Substitutions in a minibinder against a DUF4143 protein

The target was a DUF4143 domain-containing protein from Eubacteriales, and the sequence used may be just one domain of it.

Target sequence: MKSISIYTITRNQNIEQLQKLEHQLSGRDYFLKIREWELESMKALTAELETCMEDVYALRFFYSFQIPRLGKEFDLLQIKEDQIVNIELKSGVVSDEAICRQLLQNRYYLSVLGRTIHSYTYISSQNRLVRLTNHDHIAEADWDELCRALK

Starting binder, 85 residues: GNPYLAILKAFAILAQIFSDKEIVRMLKEIVKRKGIKNSKEFKKELKKRIEKAGKGDDEEEIKAFSEEEKARMYKILDEVFSDNQ

Folding the sequences together gives this model.
Amino acid sequence: MKSISIYTITRNQNIEQLQKLEHQLSGRDYFLKIREWELESMKALTAELETCMEDVYALRFFYSFQIPRLGKEFDLLQIKEDQIVNIELKSGVVSDEAICRQLLQNRYYLSVLGRTIHSYTYISSQNRLVRLTNHDHIAEADWDELCRALK
Amino acid sequence: GNPYLAILKAFAILAQIFSDKEIVRMLKEIVKRKGIKNSKEFKKELKKRIEKAGKGDDEEEIKAFSEEEKARMYKILDEVFSDNQ
């Protein structure tokens, strides 16, 4: 499975066209079902990143990264030699407790790779960015902080 | 931590992204970081756990591997532990 440019996913495509493009570019052997709310969340995330970094066109993510043997899925992963950035997407109301539980579970699975893990959730209905702290709590996150992690 | 489970989880993640050559390199790094001794006994036990994944309560965190996945894993593990030759 290959990472995909965030612009490839978000630039004004209908869902059916996006699913075909995602299949072609990711190399996954099945068509990923993409819901409209997921696409809208990606567009909103991209717009915010454009306010705090110049090279958004260069960002690549593993989108809807699935690990079938672990029964685990990640919405967005950026994997670099020394770090991993995980961004989970939410469109609606979700409790801070549920966000924290998901990010802790995600970090647990990713930690086997031995890289520094930066864990975020973006709630598009509230334009709210949160992160998992080293003390296993959710904190409000700064967009500049996320942009620096992604560079 | 269970060193066998760590290797199986790492493989499950890495197999989605990386080539066999890259997986061999990364698993060697994980083996070294975890202090896992390079031994025939460890490899034999690891292969047994691959066969039992998803089939017992002790291995419930990992679902069963397909025959293709097992064949790929065994080839990779033979290279990771090739210092035994």

The site on the target was largely hydrophobic. It comprised Met1, loop residues Phe62, Phe65 and Ile67 through Leu70, strand residue Ile79 with nearby Glu81, and a helical face bearing Tyr108, Tyr109, Val112 and Leu113, followed by Gly114 and Arg115. All structures and binding effects described here were predicted by computer, and none was measured in a laboratory.

Every substitution was made in the binder. Each step was built on and compared with the baseline, the best design up to that point.

Step 1. Isoleucine 13 went to valine, isoleucine 17 to leucine and arginine 33 to lysine. In the first helix, Ile13 had packed against target Ile67, Leu70 and Leu113, and Ile17 against target Phe62 and Phe65. Arg33, in the second helix, had grazed target Val112 through Gly114. Predicted affinity fell, and the starting design remained the baseline. No reliable binding pose emerged. The shorter valine may have underfilled the hydrophobic patch, though its effect was not isolated.

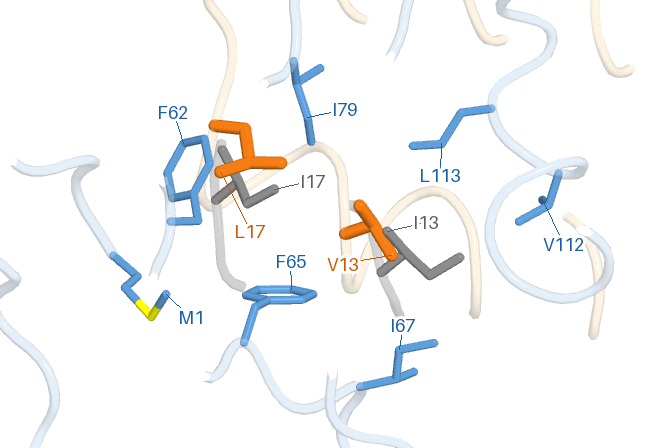
Isoleucine 13 to valine and isoleucine 17 to leucine near target Phe62, Phe65, Ile67 and Leu113, with old side chains gray, new ones orange and target residues blue. Only one of the repeated predictions is pictured each time, with dashes for its possible hydrogen bonds; the text counts only contacts that most of the models share.

Step 2. Glutamine 16, in the first helix, was changed to methionine. It had rested on target Phe65 and formed a backbone-to-backbone hydrogen bond with target Met1. The substitution was predicted to be harmless but no gain, and was not kept. Methionine preserved both contacts, which suggested that neither needed the glutamine amide.

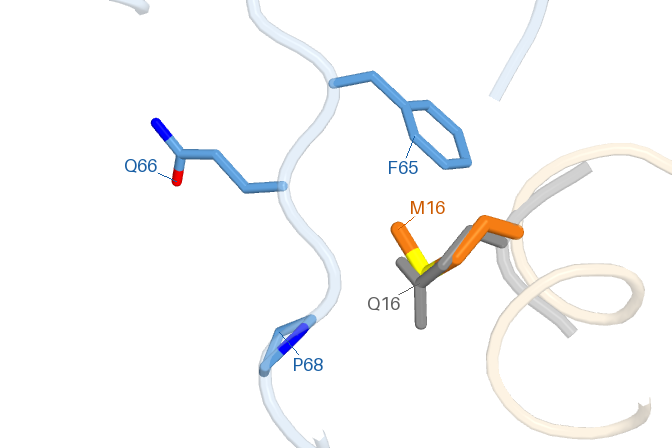
Glutamine 16 to methionine beside target Phe65, Gln66 and Pro68.

Step 3. This step combined leucine 14 to glutamine, arginine 33 to isoleucine, isoleucine 62 to leucine and phenylalanine 65 to glutamate. Leu14 had packed against target Leu113, which Arg33 brushed. In the binder's long loop, Ile62 had touched target Leu70, and Phe65 target Arg69. Computed binding went down, and the set was discarded. The complex could not be modelled with confidence. Polar replacements for Leu14 and Phe65 plausibly cost nonpolar packing.

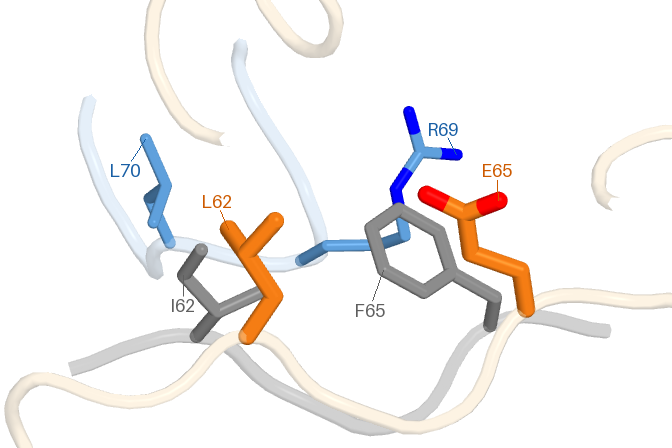
Isoleucine 62 to leucine and phenylalanine 65 to glutamate near target Arg69 and Leu70.

Step 4. Alanine 6, early in the first helix and without a steady target contact, was changed to aspartate. Predicted affinity rose, and this design became the baseline. Asp6 only skimmed target Val112, so the contacts did not explain the gain.

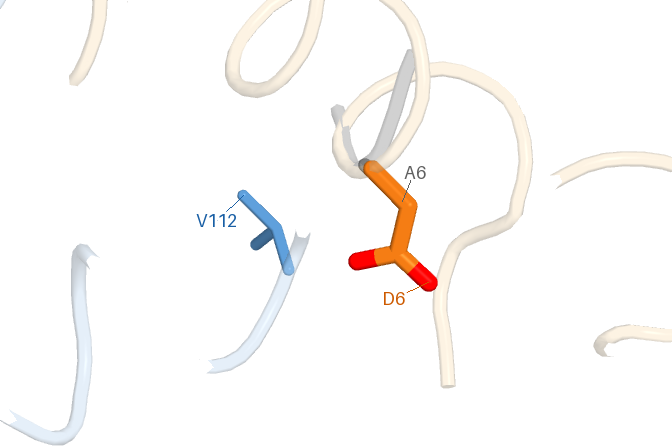
Alanine 6 to aspartate near target Val112.

Step 5. The substitutions were isoleucine 30 to leucine, lysine 34 to tyrosine and lysine 63 to tryptophan. In the second helix, Ile30 had lightly touched target Val112 and Leu113, while Lys34 had no lasting contact. Loop residue Lys63 had lain against target Arg69, their backbones hydrogen-bonded. Predicted binding was weaker, so the baseline stood. The pose was uncertain, and a bulky tryptophan disturbing the loop pairing was only one possible cause.

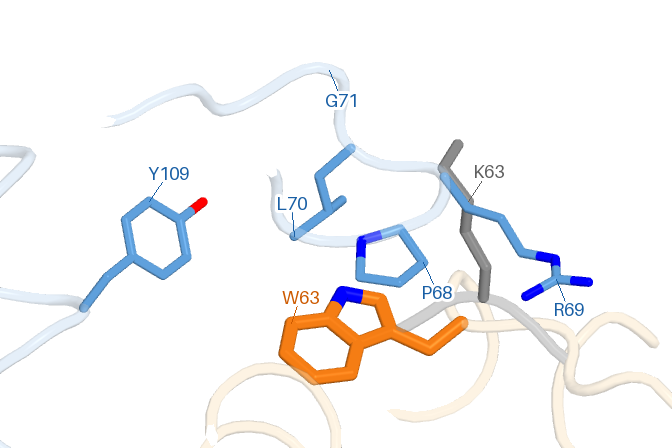
Lysine 63 to tryptophan near target Pro68, Arg69 and Leu70.

Step 6. Glutamine 16 went to leucine, lysine 34 to methionine and glutamate 61 to glutamine. Gln16 had contacted target Met1 and Phe65, Lys34 had no regular partner, and loop residue Glu61 had grazed target Arg69, Leu70 and Tyr108. The combination was predicted to be harmful and was dropped. Without a dependable pose, there were no contacts to account for the loss.

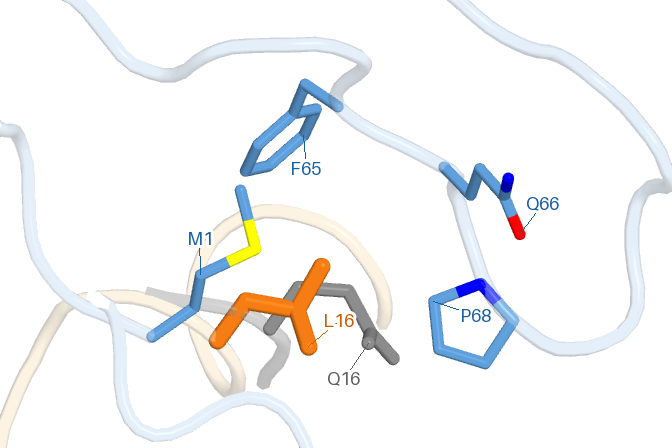
Glutamine 16 to leucine near target Met1, Phe65 and Pro68.

Step 7. Isoleucine 13 was changed to leucine, lysine 63 to arginine and glutamate 69 to lysine. Ile13 had sat among target Phe65, Ile67, Leu70 and Leu113. Lys63 had paired with the backbone of target Arg69, and Glu69, in the fourth helix, had formed a salt bridge with that arginine. Computed binding went down, and none of these was retained. No trustworthy pose was found. Placing a positive lysine opposite the arginine was a likely contributor, although reshaping position 13 may also have mattered.

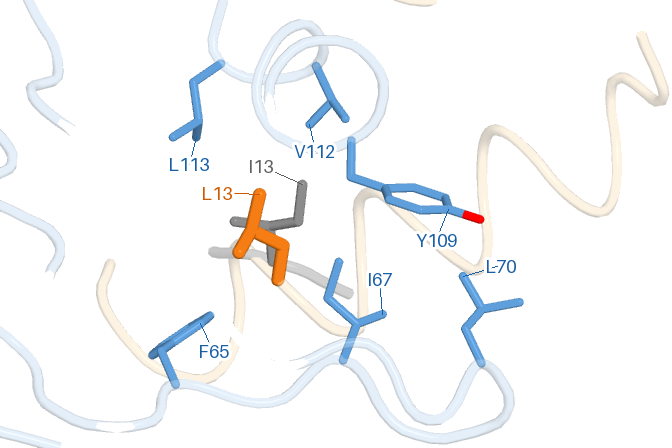
Isoleucine 13 to leucine among target Phe65, Ile67, Leu70 and Leu113.

Step 8. Isoleucine 13 to valine came with arginine 25 to asparagine, alanine 64 to glutamine and glutamate 69 to alanine. Ile13 had occupied the hydrophobic patch, and Arg25, in the second helix, had a salt bridge with target Glu81. Target Arg69 had bonded to the backbone of Ala64 and the charge of Glu69. Predicted affinity fell sharply, leaving the baseline in place. The model gave no convincing pose. Removing the charged partners of both salt bridges while trimming the hydrophobic contact may have compounded the damage.

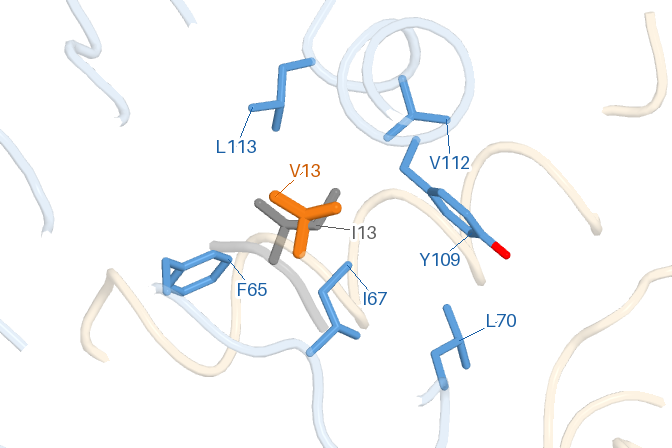
Isoleucine 13 to valine among target Phe65, Ile67, Leu70 and Leu113.

Step 9. In the loop, isoleucine 62 went to aspartate and lysine 63 to tryptophan. Ile62 had packed against target Leu70, and Lys63 had paired with target Arg69. Predicted binding was weaker, and the pair was set aside. Asp62 made a backbone hydrogen bond to target Arg69, Trp63 leaned on target Leu70, and Gln16 bonded to the backbone of target Gln66. These apparently did not repay the loss of the old loop contacts, along with binder Phe65 on target Arg69 and Ala12 on target Leu70.

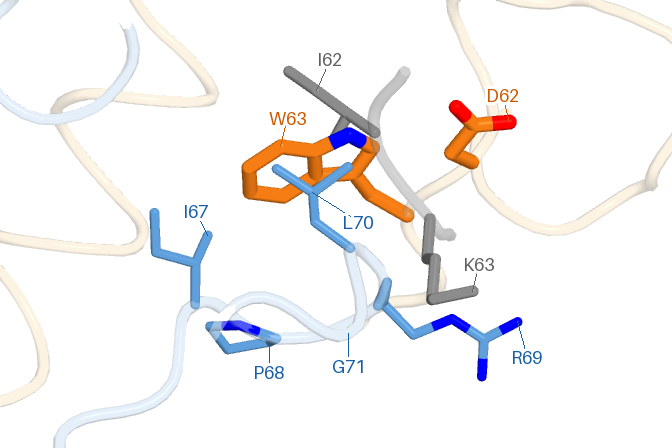
Isoleucine 62 to aspartate and lysine 63 to tryptophan near target Arg69 and Leu70.

Step 10. Glutamine 16 and phenylalanine 18 were each changed to glutamate. Gln16 had contacted target Met1 and Phe65, while Phe18, just past the first helix, had brushed target Ile79. Computed binding went up, giving a new baseline. Glu16 kept the glutamine's contacts and added packing on target Pro68. Glu18 made no steady contact, and Ile13 lost touch with target Phe65. The added packing or negative charge may have helped, but the two substitutions were not separated.

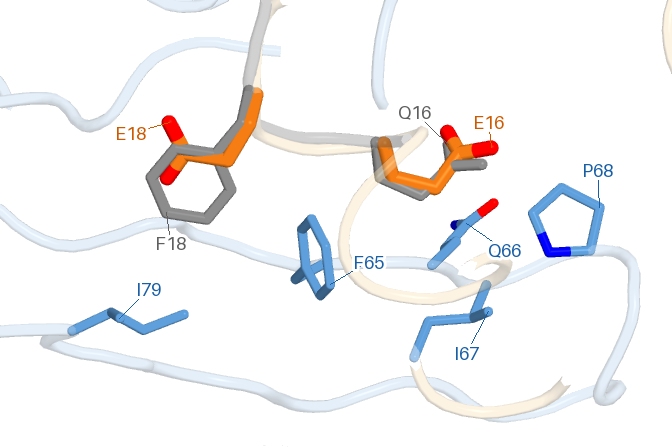
Glutamine 16 and phenylalanine 18, each to glutamate, near target Phe65, Pro68 and Ile79.

Step 11. Glutamate 16, bonded to the backbone of target Met1 and resting on target Phe65 and Pro68, was changed to lysine. Predicted affinity fell, and glutamate stayed. Lys16 retained those contacts, packed on target Met1 and hydrogen-bonded to the backbone of target Gln66. Elsewhere some packing was gained, while Ala12 left target Leu70. The contacts did not explain the decline. Positive charge may have been unwelcome near the amino terminus of the modelled target chain.

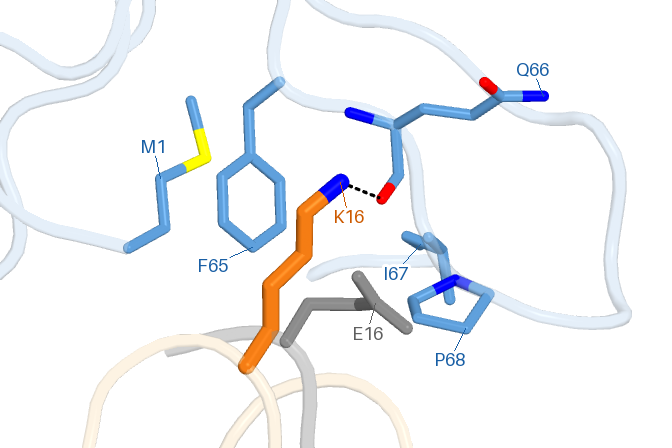
Glutamate 16 to lysine near target Met1, Phe65, Gln66 and Pro68.

Step 12. Isoleucine 13 went to valine, lysine 63 to tyrosine and alanine 64 to isoleucine. Ile13 had packed against target Ile67 and Leu70, and the two loop residues had held target Arg69 through their backbones. This set was predicted to be harmful and was not carried forward. Val13 touched target Ile67 and Leu113, and Arg33 bonded to the backbone of target Val112. However, Tyr63 had no stable contact and Ile64 merely grazed target Arg69, so a loosened loop probably contributed.

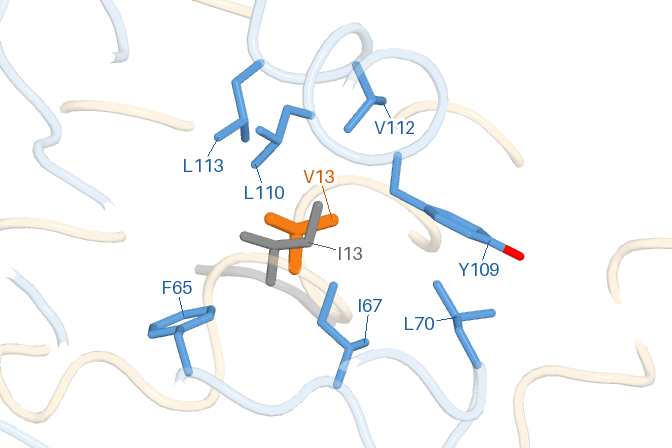
Isoleucine 13 to valine near target Ile67, Leu70 and Leu113.

Step 13. The substitutions were lysine 9 to leucine, isoleucine 17 to leucine, glutamate 18 to phenylalanine and arginine 33 to glutamine. Lys9 had hydrogen-bonded to target Tyr108 and packed on target Val112, and Ile17 had lain against target Phe62 and Phe65. Glu18 had no steady partner, and Arg33 had bonded to the backbone of target Gly114. Predicted binding was stronger, and all four entered the baseline. Leu9 kept only the packing, Leu17 additionally reached target Met1, and the restored Phe18 covered target Phe62 and Ile79. Gln33 kept the bond to target Gly114 and packed against it. Broader nonpolar coverage seemed to outweigh the lost hydrogen bonds, including those from Lys63 and Ala64 to target Arg69, though no single substitution could be credited.

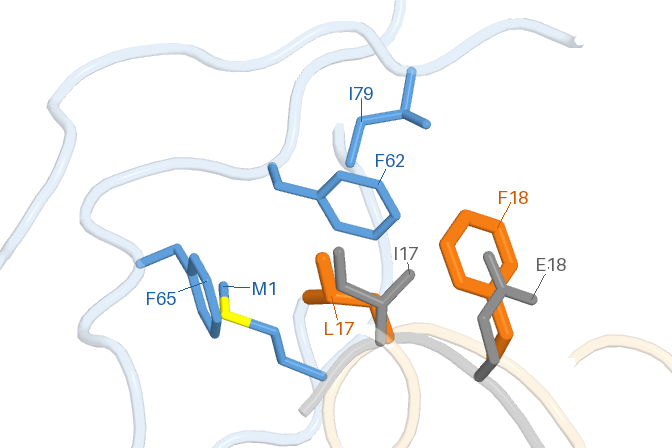
Isoleucine 17 to leucine and glutamate 18 to phenylalanine near target Met1, Phe62, Phe65 and Ile79.

Step 14. Isoleucine 13, now packed against target Phe65 and Ile67, was changed to serine. Computed binding went down steeply, and isoleucine was retained. No credible pose remained. A small polar side chain presumably left the hydrophobic patch unfilled, pointing to this position as an anchor.

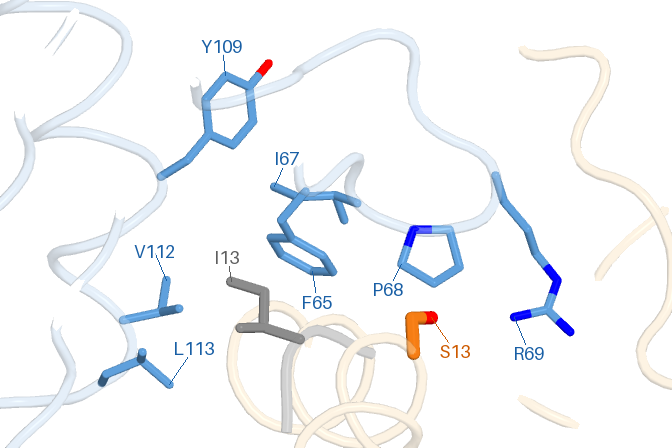
Isoleucine 13 to serine near target Phe65 and Ile67, with the variant laid onto the earlier design's pose.

Step 15. Alanine 12, in the first helix and in faint contact with target Pro68, went to isoleucine. Predicted affinity was essentially unchanged, as was the baseline. Ile12 packed against target Arg69 and Leu70, and Ala64 regained its backbone bond to target Arg69. The position evidently had room for a larger side chain, but the extra contacts brought no clear benefit.

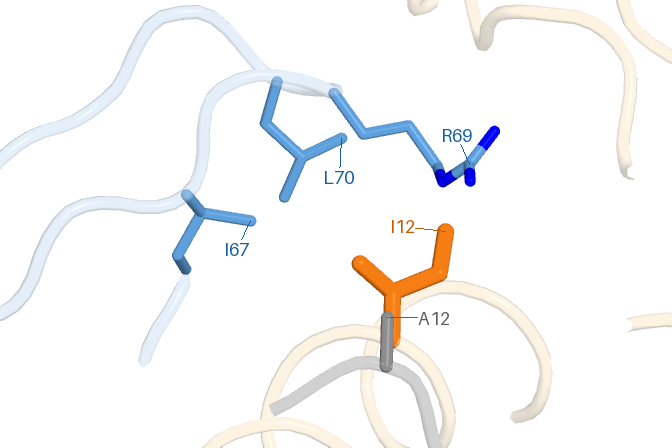
Alanine 12 to isoleucine near target Ile67, Arg69 and Leu70.

Step 16. Isoleucine 13, the partner of target Phe65 and Ile67, was changed to lysine. The substitution was predicted to be harmful and was rejected. The binder adopted a different pose, with Lys13 against target Met1, Phe65 and Pro68 and hydrogen-bonded to the backbone of target Gln66. The shift likely avoided burying a charge in the hydrophobic patch.

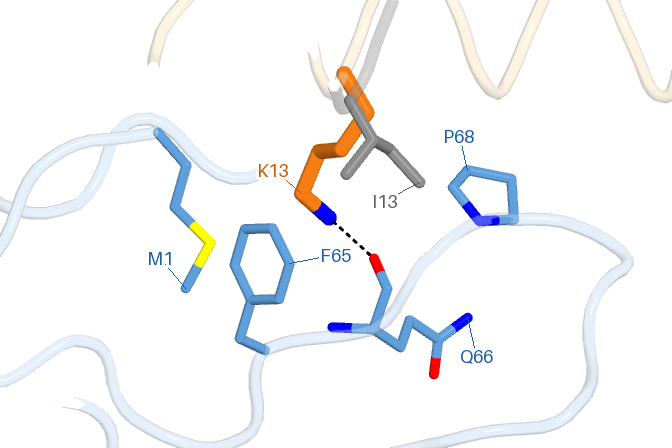
Isoleucine 13 to lysine near target Met1, Phe65, Gln66 and Pro68, with the old binder laid onto the new pose.

Step 17. Lysine 43, in the third helix, went to alanine, and loop residue serine 66 to threonine. Neither had steadily touched the target. Computed binding held about level, and the pair was not adopted. The new residues also stayed off the interface, consistent with the lack of effect.

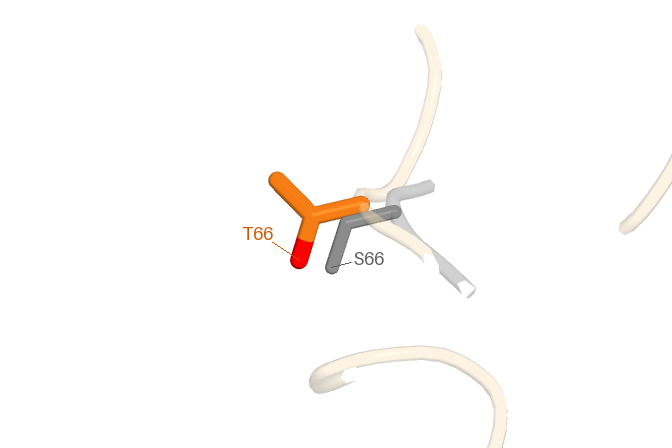
Serine 66 to threonine, with no target residue close enough to be drawn.

Step 18. Glycine 1 went to asparagine, alanine 12 to isoleucine and aspartate 58 to leucine. Ala12 had grazed target Pro68, while the other two, both in loops, had no lasting contact. Predicted affinity rose, and this design became the baseline. Ile12 packed on target Pro68, but Asn1 and Leu58 stayed off the interface. Ile13 gained target Leu113, Glu60 hydrogen-bonded to target Tyr109, and Ile62 packed on target Arg69. Since Ile12 alone had been neutral, the gain probably involved the other substitutions, perhaps through Leu58 repositioning the loop.

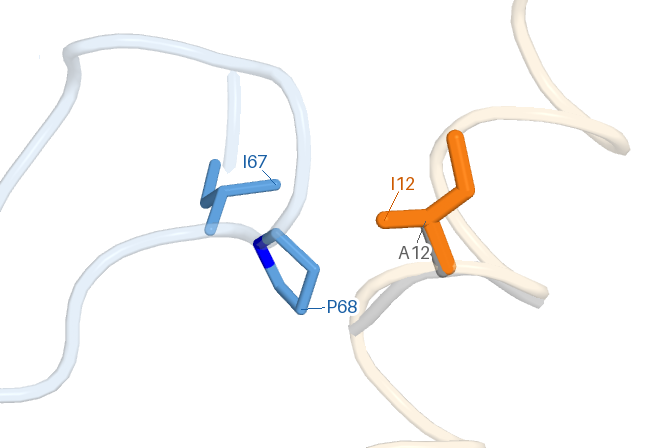
Alanine 12 to isoleucine near target Ile67 and Pro68.

The design from step 18 was the best overall, with a confidently modelled interface and predicted binding far stronger than at the start. Its changed residues were Asn1, Asp6, Leu9, Ile12, Glu16, Leu17, Gln33 and Leu58.

Final binder: NNPYLDILLAFIILAELFSDKEIVRMLKEIVKQKGIKNSKEFKKELKKRIEKAGKGDLEEEIKAFSEEEKARMYKILDEVFSDNQ

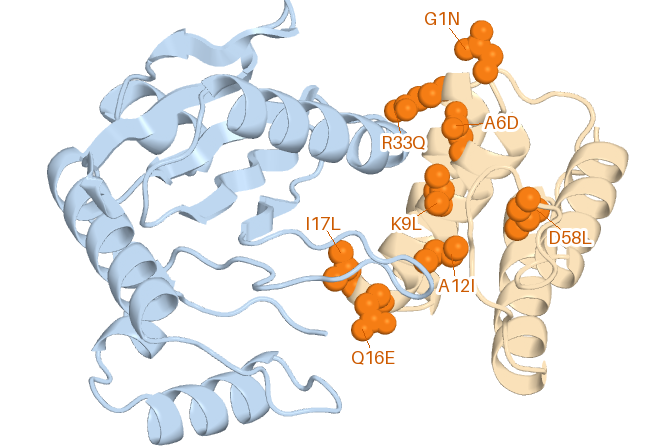
The whole final complex, with the target pale blue, the binder pale orange and side chains that differ from the start as orange spheres.

For this target, the predictions favored a hydrophobic face along the binder's first helix. Ile13 had the clearest support, set against target Phe65, Ile67 and Leu113. Around it, Leu9 and Ala10 met target Val112, Ile12 met target Pro68, and Leu14 and Ile30 met target Leu113. Leu17 and Phe18 together covered target Met1, Phe62, Phe65 and Ile79. Polar residues suited the edges: aspartate at 6, glutamate over lysine at 16, and Gln33 at the backbone of target Gly114. The favored designs also kept Arg25 opposite target Glu81, and held target Arg69 with Ile62, Lys63, Phe65 and a salt bridge from Glu69.

The predictions argued most directly against serine or lysine at binder position 13 and lysine at 16. With less certainty, because these came only in combinations, they also disfavored valine or leucine at 13, large aromatics at 63, and removal of the charges at 25 and 69.